The surface that this binder covered on ThiS, a bacterial thiamine biosynthesis protein, was a largely hydrophobic patch of strands and loops, bordered by charged side chains and exposed backbone.

Target sequence: MIIYLNGEEHQIEAGTSLTTLVSGLVADPRGVAIERNRIIVMKSQWDQTILADGDQLEFVQFVGGG

Starting minibinder, 88 residues: NQHQQQAGLSAGERAEEAEFEQEMQRFMRPAMRKVKQYNRARRRSLAEAKAILAEGRQMVADFLAKTPPRFKAIAEQIIRDHFGNIAQ

Backbone model:
């Protein structure tokens, strides 16, 4: 299925959670924020947030000091 | 009848929780934009990046100051999870 991440098209497997997506994007998820379809998804909800075809995601990571 | 209080308190607590969730969303969207600005500025100018970080820290401080006491620890945890130590 297709999602849009920061405006770019990505092919992913059906049933992919946000946790799985983030693990593929960065080795360390600290400082990651995700907006899905214009709603911020809290980290506590990533495991149960299953991506759908056409989802529009914005991803940032704060890379400041420790 | 004027001593009925538990149903009202439960409804009041749910209303405050819903408002906190709305305020957290209103805070986090511009906070994400600030992180994007900071990450971009880091590649170009240390002085610009430091100014943007100070603005982000002020946004966090302002949000926490208006956050009801019962939600401050939750708000701090969410901010730490998603934005690191910007609040430090």
């Amino acid at each position: 299925m297709i999602i849009y991440l920061n405006g770019e098209e990505h092919q992913i497997e059906a049933g992919t959670s946000l946790t799985t997506l983030v693990s593929g994007l960065v080795a360390d998820p600290r400082g990651v924020a995700i907006e899905r379809n214009r709603i911020i998804v809290m980290k506590s909800q990533w495991d149960q947030t299953i991506l759908a075809d056409g989802d529009q995601l914005e991803f940032v990571q704060f890379v400041g000091g420790g | 009848n004027q001593h009925q209080q538990q149903a009202g308190l439960s409804a009041g607590e749910r209303a405050e929780e819903a408002e906190f969730e709305q305020e957290m969303q209103r805070f986090m969207r511009p906070a994400m934009r600030k992180v994007k600005q900071y990450n971009r500025a880091r590649r170009r100018s240390l002085a610009e990046a430091k100014a943007i970080l100070a603005e982000g820290r002020q946004m966090v401080a302002d949000f926490l100051a208006k956050t009801p006491p019962r939600f401050k620890a939750i708000a701090e945890q969410i901010i730490r999870d998603h934005f690191g130590n910007i609040a430090q």

The binder's first helix lay across target residues I40, M42, A33, V60 and F62. Its second helix also touched F62, while its third met the target around G31 to A33 and M42 to W46. Each variant was made from the best design so far, called the parent, and compared with it. Every structure and binding effect described here was computed rather than measured.

The first replacement, Q25N, shortened a first-helix glutamine that rested against target I40 and hydrogen-bonded to its backbone. The change seemed to hurt predicted binding. Asparagine still touched I40 but lost the bond, probably because its amide fell one carbon short. Binder R29 also lost its bond to the backbone of target R38.

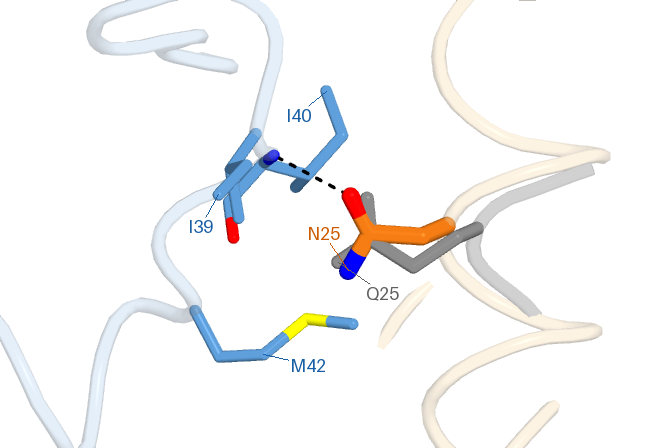
Q25N near target I39, I40 and M42, with the old side chain gray, the new one orange and target residues blue. Each close-up shows one of several predicted models, with close polar atoms joined by dashes; the text counts only contacts that most of the models share.

Next, M32I was paired with D81M. In the first helix, M32 had contacted target A33, I34, E35, E58 and V60; in the third, D81 had touched target K43 and shared a backbone hydrogen bond with G31. Computed affinity came out far behind the parent's, and the binder could not be placed reliably. Isoleucine's branching near the backbone may have fitted poorly, or aspartate's charge may have been missed beside the lysine.

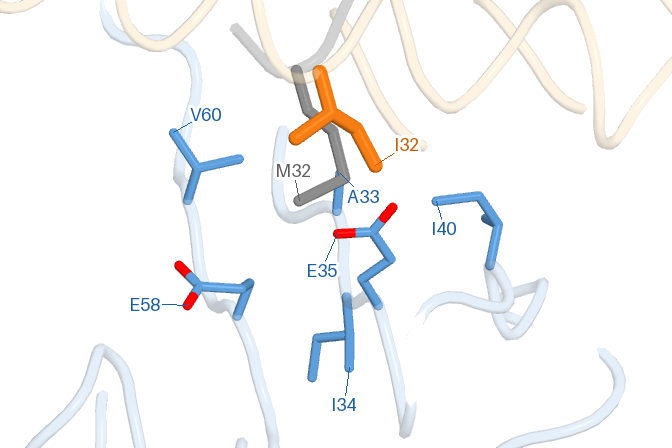
M32I among target A33, I34, E35, I40, E58 and V60.

I78P replaced a third-helix isoleucine that leaned on target M42. This was predicted to leave the binder less able to bind. Proline kept the contact, so the likelier cost was to the helix, whose hydrogen bonding proline interrupts.

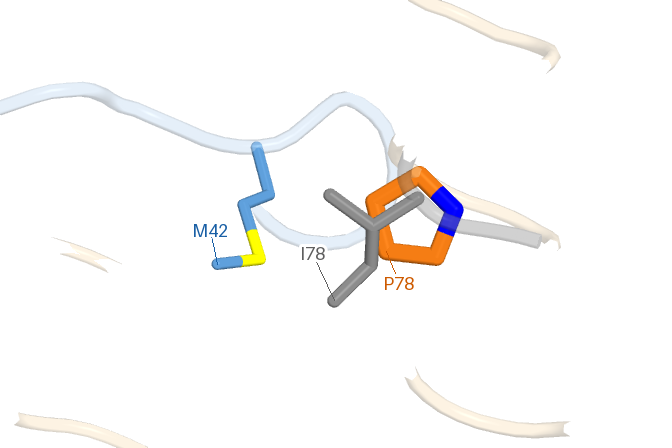
I78P beside target M42.

M24S and M28D exchanged two first-helix methionines, both touching target M42, with M28 also reaching target I40. Together they greatly weakened the modelled interaction, leaving no dependable bound arrangement. Short polar side chains probably covered this greasy patch poorly, though neither replacement could be blamed alone.

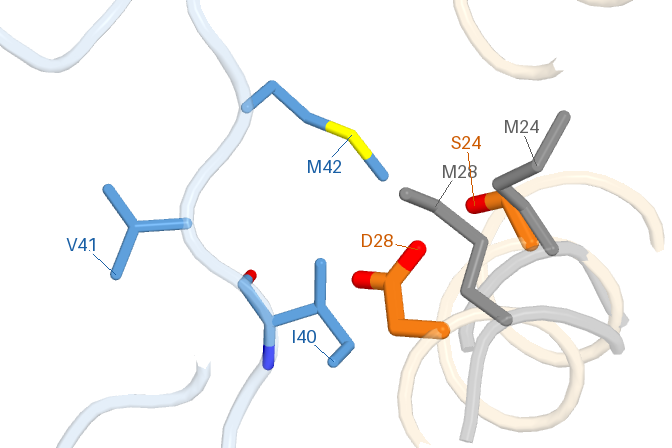
M28D and M24S, laid onto the parent's pose, near target I40, V41 and M42.

M32L revisited the methionine lying across the target's strands, together with I86L at a loop residue that only grazed target F62. This variant showed improved predicted binding and became the parent. L32 contacted target A33, I34, I40 and V60, no longer the two glutamates, and L86 settled against F62. Binder K36 gained a hydrogen bond to target N6, while R29 drew close to the like-charged target R38. Better hydrophobic fit was a plausible explanation, but this comparison could not divide the credit.

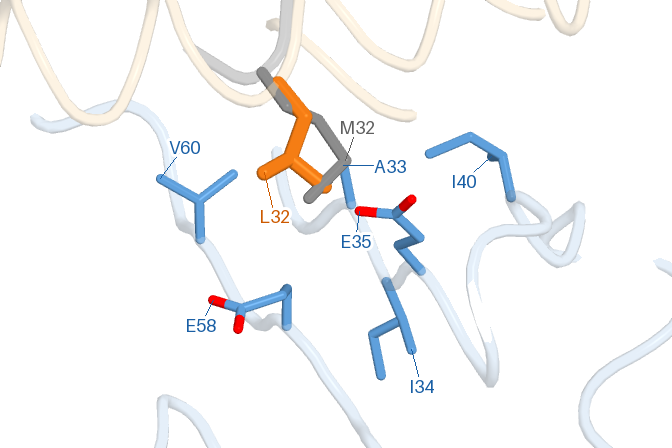
M32L among target A33, I34, E35, I40, E58 and V60.

F83H changed the third-helix ring that sat on target A33. It seemed to hurt computed binding badly. Histidine only brushed target G31, A33 and F62, suggesting that a smaller, more polar ring could not fill this nonpolar space.

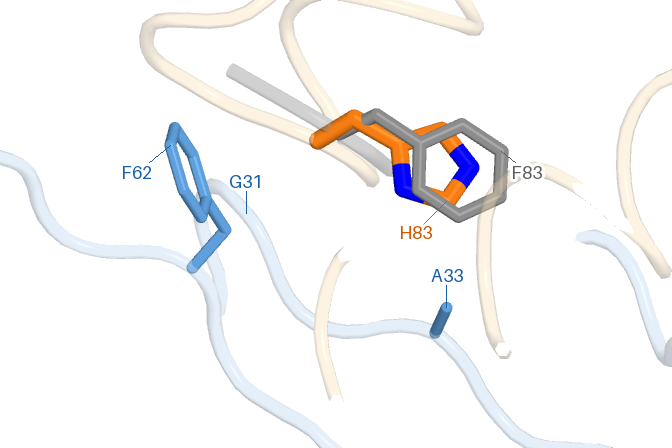
F83H near target G31, A33 and F62.

R29N and Y38N came together in the first helix. R29 had formed a salt bridge with target E35, bonded to the R38 backbone and touched R38 and I40, while binder Y38 had rested on target F62. Predicted affinity fell far behind the parent's. N29 bonded to the backbone of target I40, and N38 to that of V63 while still touching F62. However, binder Q25 lost its hold on I40, and M28 left target M42. The new bonds apparently could not repay these losses, even with binder K36 taking up the bridge to E35.

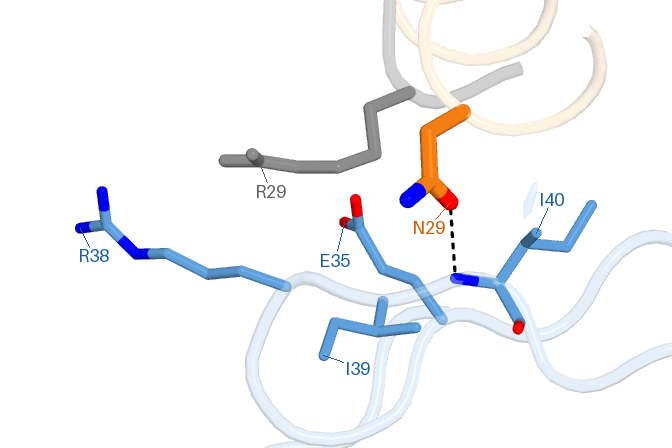
R29N near target E35, R38, I39 and I40.

M24I altered a methionine that by now only skimmed target M42. The variant was predicted to be much less able to bind. Isoleucine actually made fuller contact with M42, but binder L32 lost target I34, and K36 lost its bond to target N6. The branched side chain may have shifted the helix, although the contacts hardly explained so large a drop.

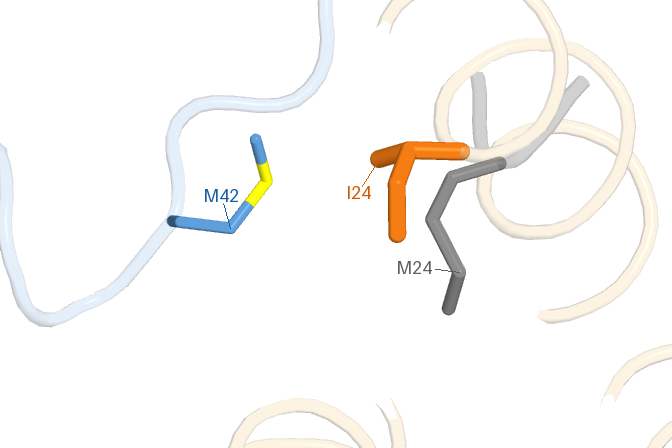
M24I beside target M42.

K36Y was combined with L46H. K36 had bonded to target N6, paired with E58 and lain against V60, whereas L46, in the second helix, had no regular target contact. The pair sharply weakened the computed interaction, and no trustworthy placement emerged. Tyrosine cannot supply lysine's salt bridge, a likely cost, but histidine might also have disturbed the binder's fold.

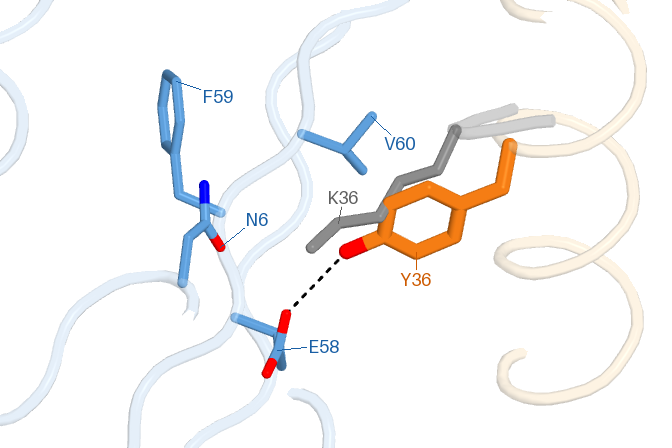
K36Y near target N6, E58, F59 and V60.

P30A replaced a first-helix proline with no consistent target contact. The variant showed improved binding in the prediction and became the parent. Alanine had no such contact either, and binder R42 lost its touch on target V63. Since alanine favors helices, it may have steadied the one carrying much of the interface.

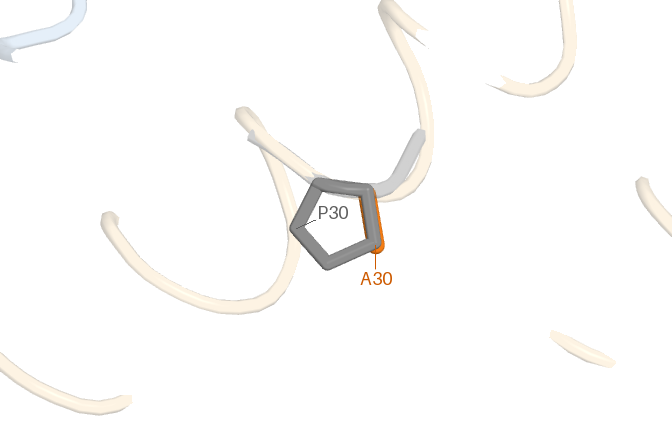
P30A, with no target residue close enough to draw.

Q2L and H3F changed two residues in the binder's N-terminal loop, neither in lasting contact with the target. They seemed to do nothing for predicted binding, so the parent stayed. L2 reached target M42 while F3 remained free; a contact from a presumably flexible tail may be worth little.

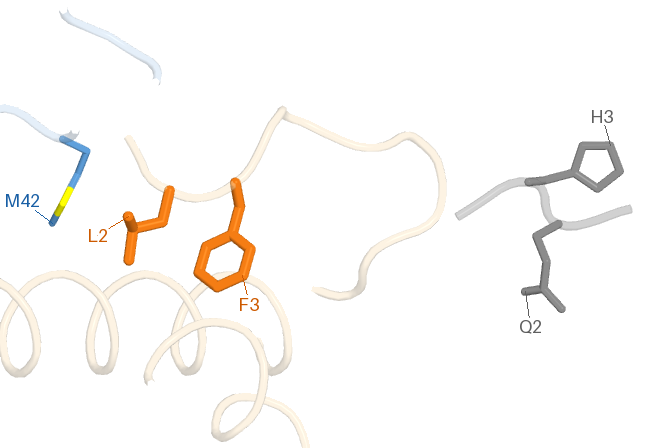
Q2L and H3F near target M42, with the parent laid onto the variant's pose.

Q2L was then paired with F71Y in the third helix, again at positions without a target partner. Computed affinity came out about even with the parent's. Neither new side chain engaged the target, suggesting that the earlier L2 contact was incidental.

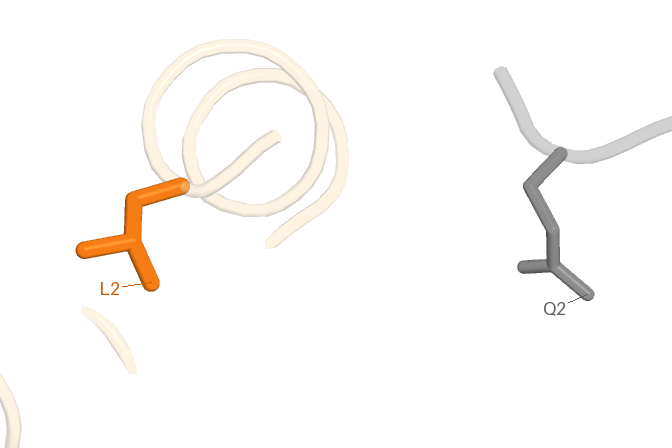
Q2L, with the parent laid onto the variant's pose and no target residue nearby.

R42M removed the charge of a first-helix arginine that no longer held the target consistently. The binder was expected to remain about as able to bind. Its new methionine found no partner either, which probably explained the tolerance.

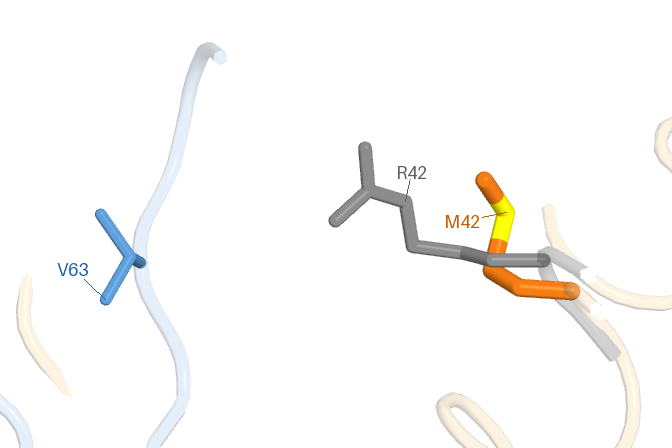
Binder replacement R42M near target V63.

Q2L was also tried alone, at the same unengaged glutamine. It left the modelled interaction essentially as it was. Leucine formed no stable contact, consistent with a loose tail.

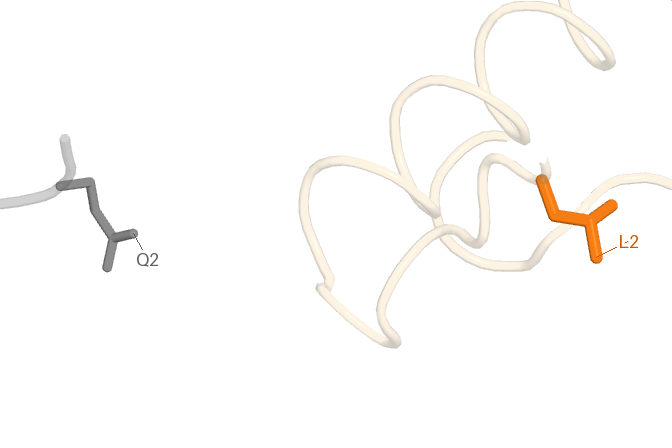
Q2L alone, with the parent laid onto the variant's pose and no target residue in range.

N1S joined Q2L next, changing the equally unengaged first residue. The variant showed roughly unchanged predicted binding, presumably because neither new residue settled on the target.

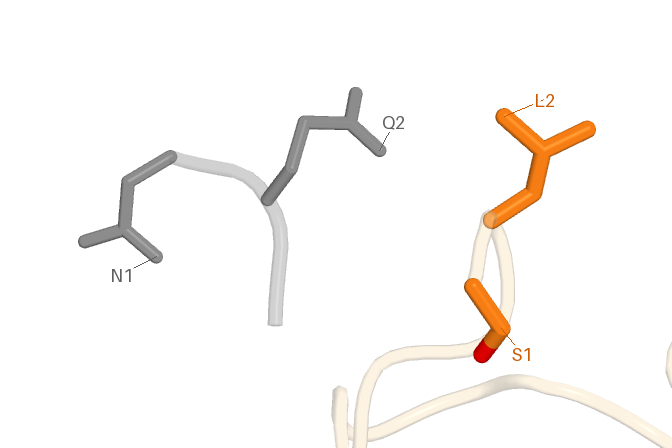
N1S and Q2L, with the parent laid onto the variant's pose and no target residue nearby.

Q25L returned to the glutamine that touched target I40 and bonded to its backbone. The change seemed to hurt modelled binding severely, and the binder's position became uncertain. Leucine has no amide and asparagine had a shorter reach, so both results suggested a need for a precisely placed hydrogen bond.

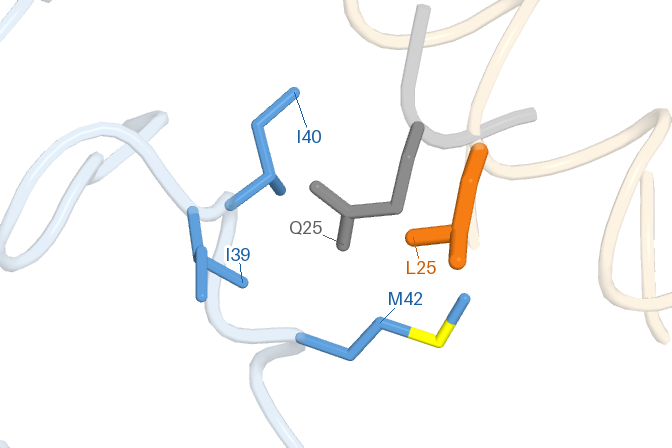
Q25L near target I39, I40 and M42.

L86I restored the original residue where leucine lay against target F62. Predicted affinity came out behind the parent's. Isoleucine still contacted F62, but the bond from binder K36 to target N6 disappeared. This isolated a contribution from L86, perhaps through how its shape seated the binder.

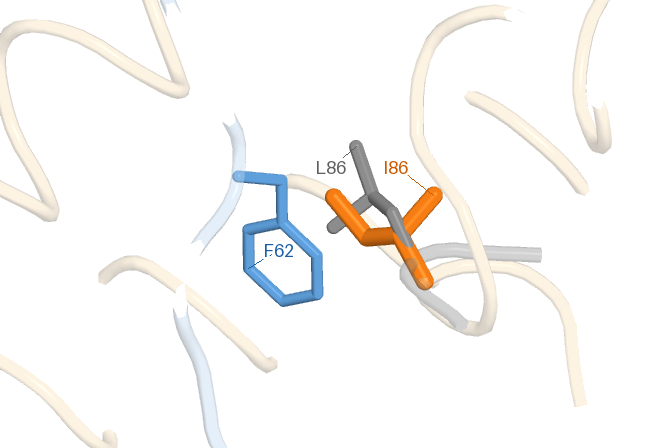
L86I beside target F62.

H3F alone replaced a tail histidine that had no settled partner. The variant was predicted to bind about as well as the parent. Phenylalanine reached target M42, but as with L2, tethering a mobile tail may have cost as much as it gained.

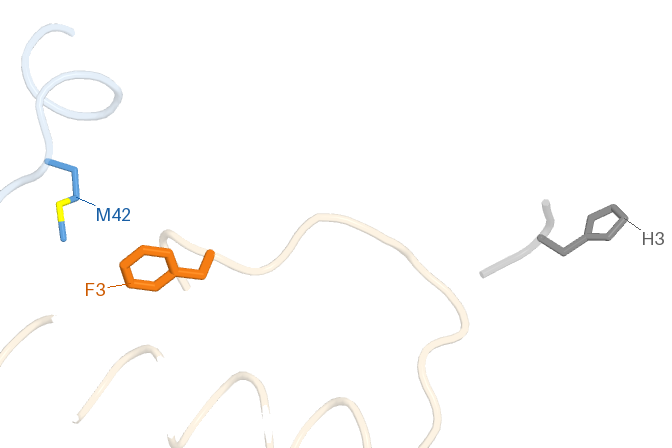
H3F near target M42, with the parent laid onto the variant's pose.

N1S alone changed the terminal asparagine, which lacked any regular contact. It left the computed interaction much the same, probably because serine also stayed unengaged.

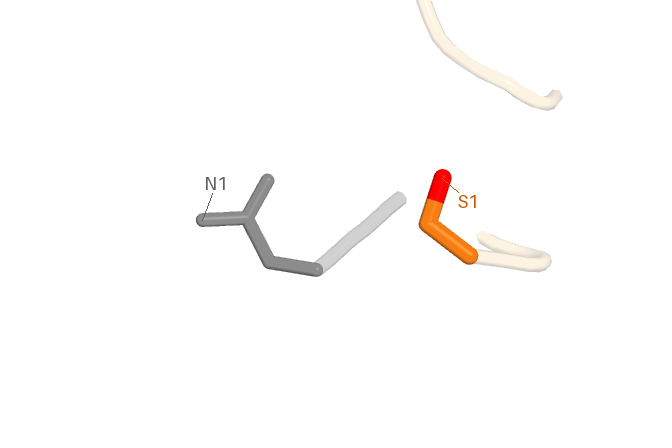
N1S, with the parent laid onto the variant's pose and no target residue in range.

The best design carried P30A, M32L and I86L. It was predicted to bind far better than the starting design, with a confidently modelled interface.

Final sequence: NQHQQQAGLSAGERAEEAEFEQEMQRFMRAALRKVKQYNRARRRSLAEAKAILAEGRQMVADFLAKTPPRFKAIAEQIIRDHFGNLAQ

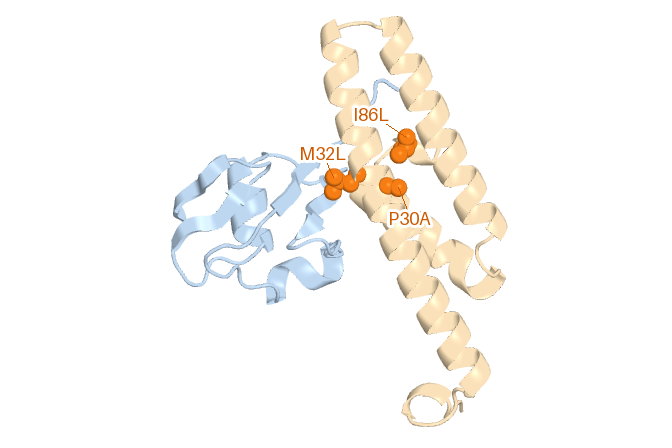
The final complex, with the target pale blue, the binder pale orange and side chains that differ from the start as orange spheres.

The predictions favored a binder that covered this target's hydrophobic patch with well-fitted nonpolar side chains: L32 on target A33, I34 and V60, F83 on A33, and leucine rather than isoleucine at 86 on F62. Binder M28 and I78 covered target M42, and V35, Y38 and L53 also met F62, although positions 28, 32 and 38 were changed only in pairs, and 35 and 53 never.

Around that patch, they favored polar side chains long enough to reach their partners: glutamine at 25 for the target's I40 backbone, and probably lysine at 36 for target N6 and E58. Binder N39 and H82 also bonded to target backbone but went untested. The predictions argued against proline at helix positions 30 and 78, isoleucine at 24, and small polar residues in place of large ones at the interface. Hydrophobic additions to the N-terminal tail brought no predicted gain, even when they touched the target.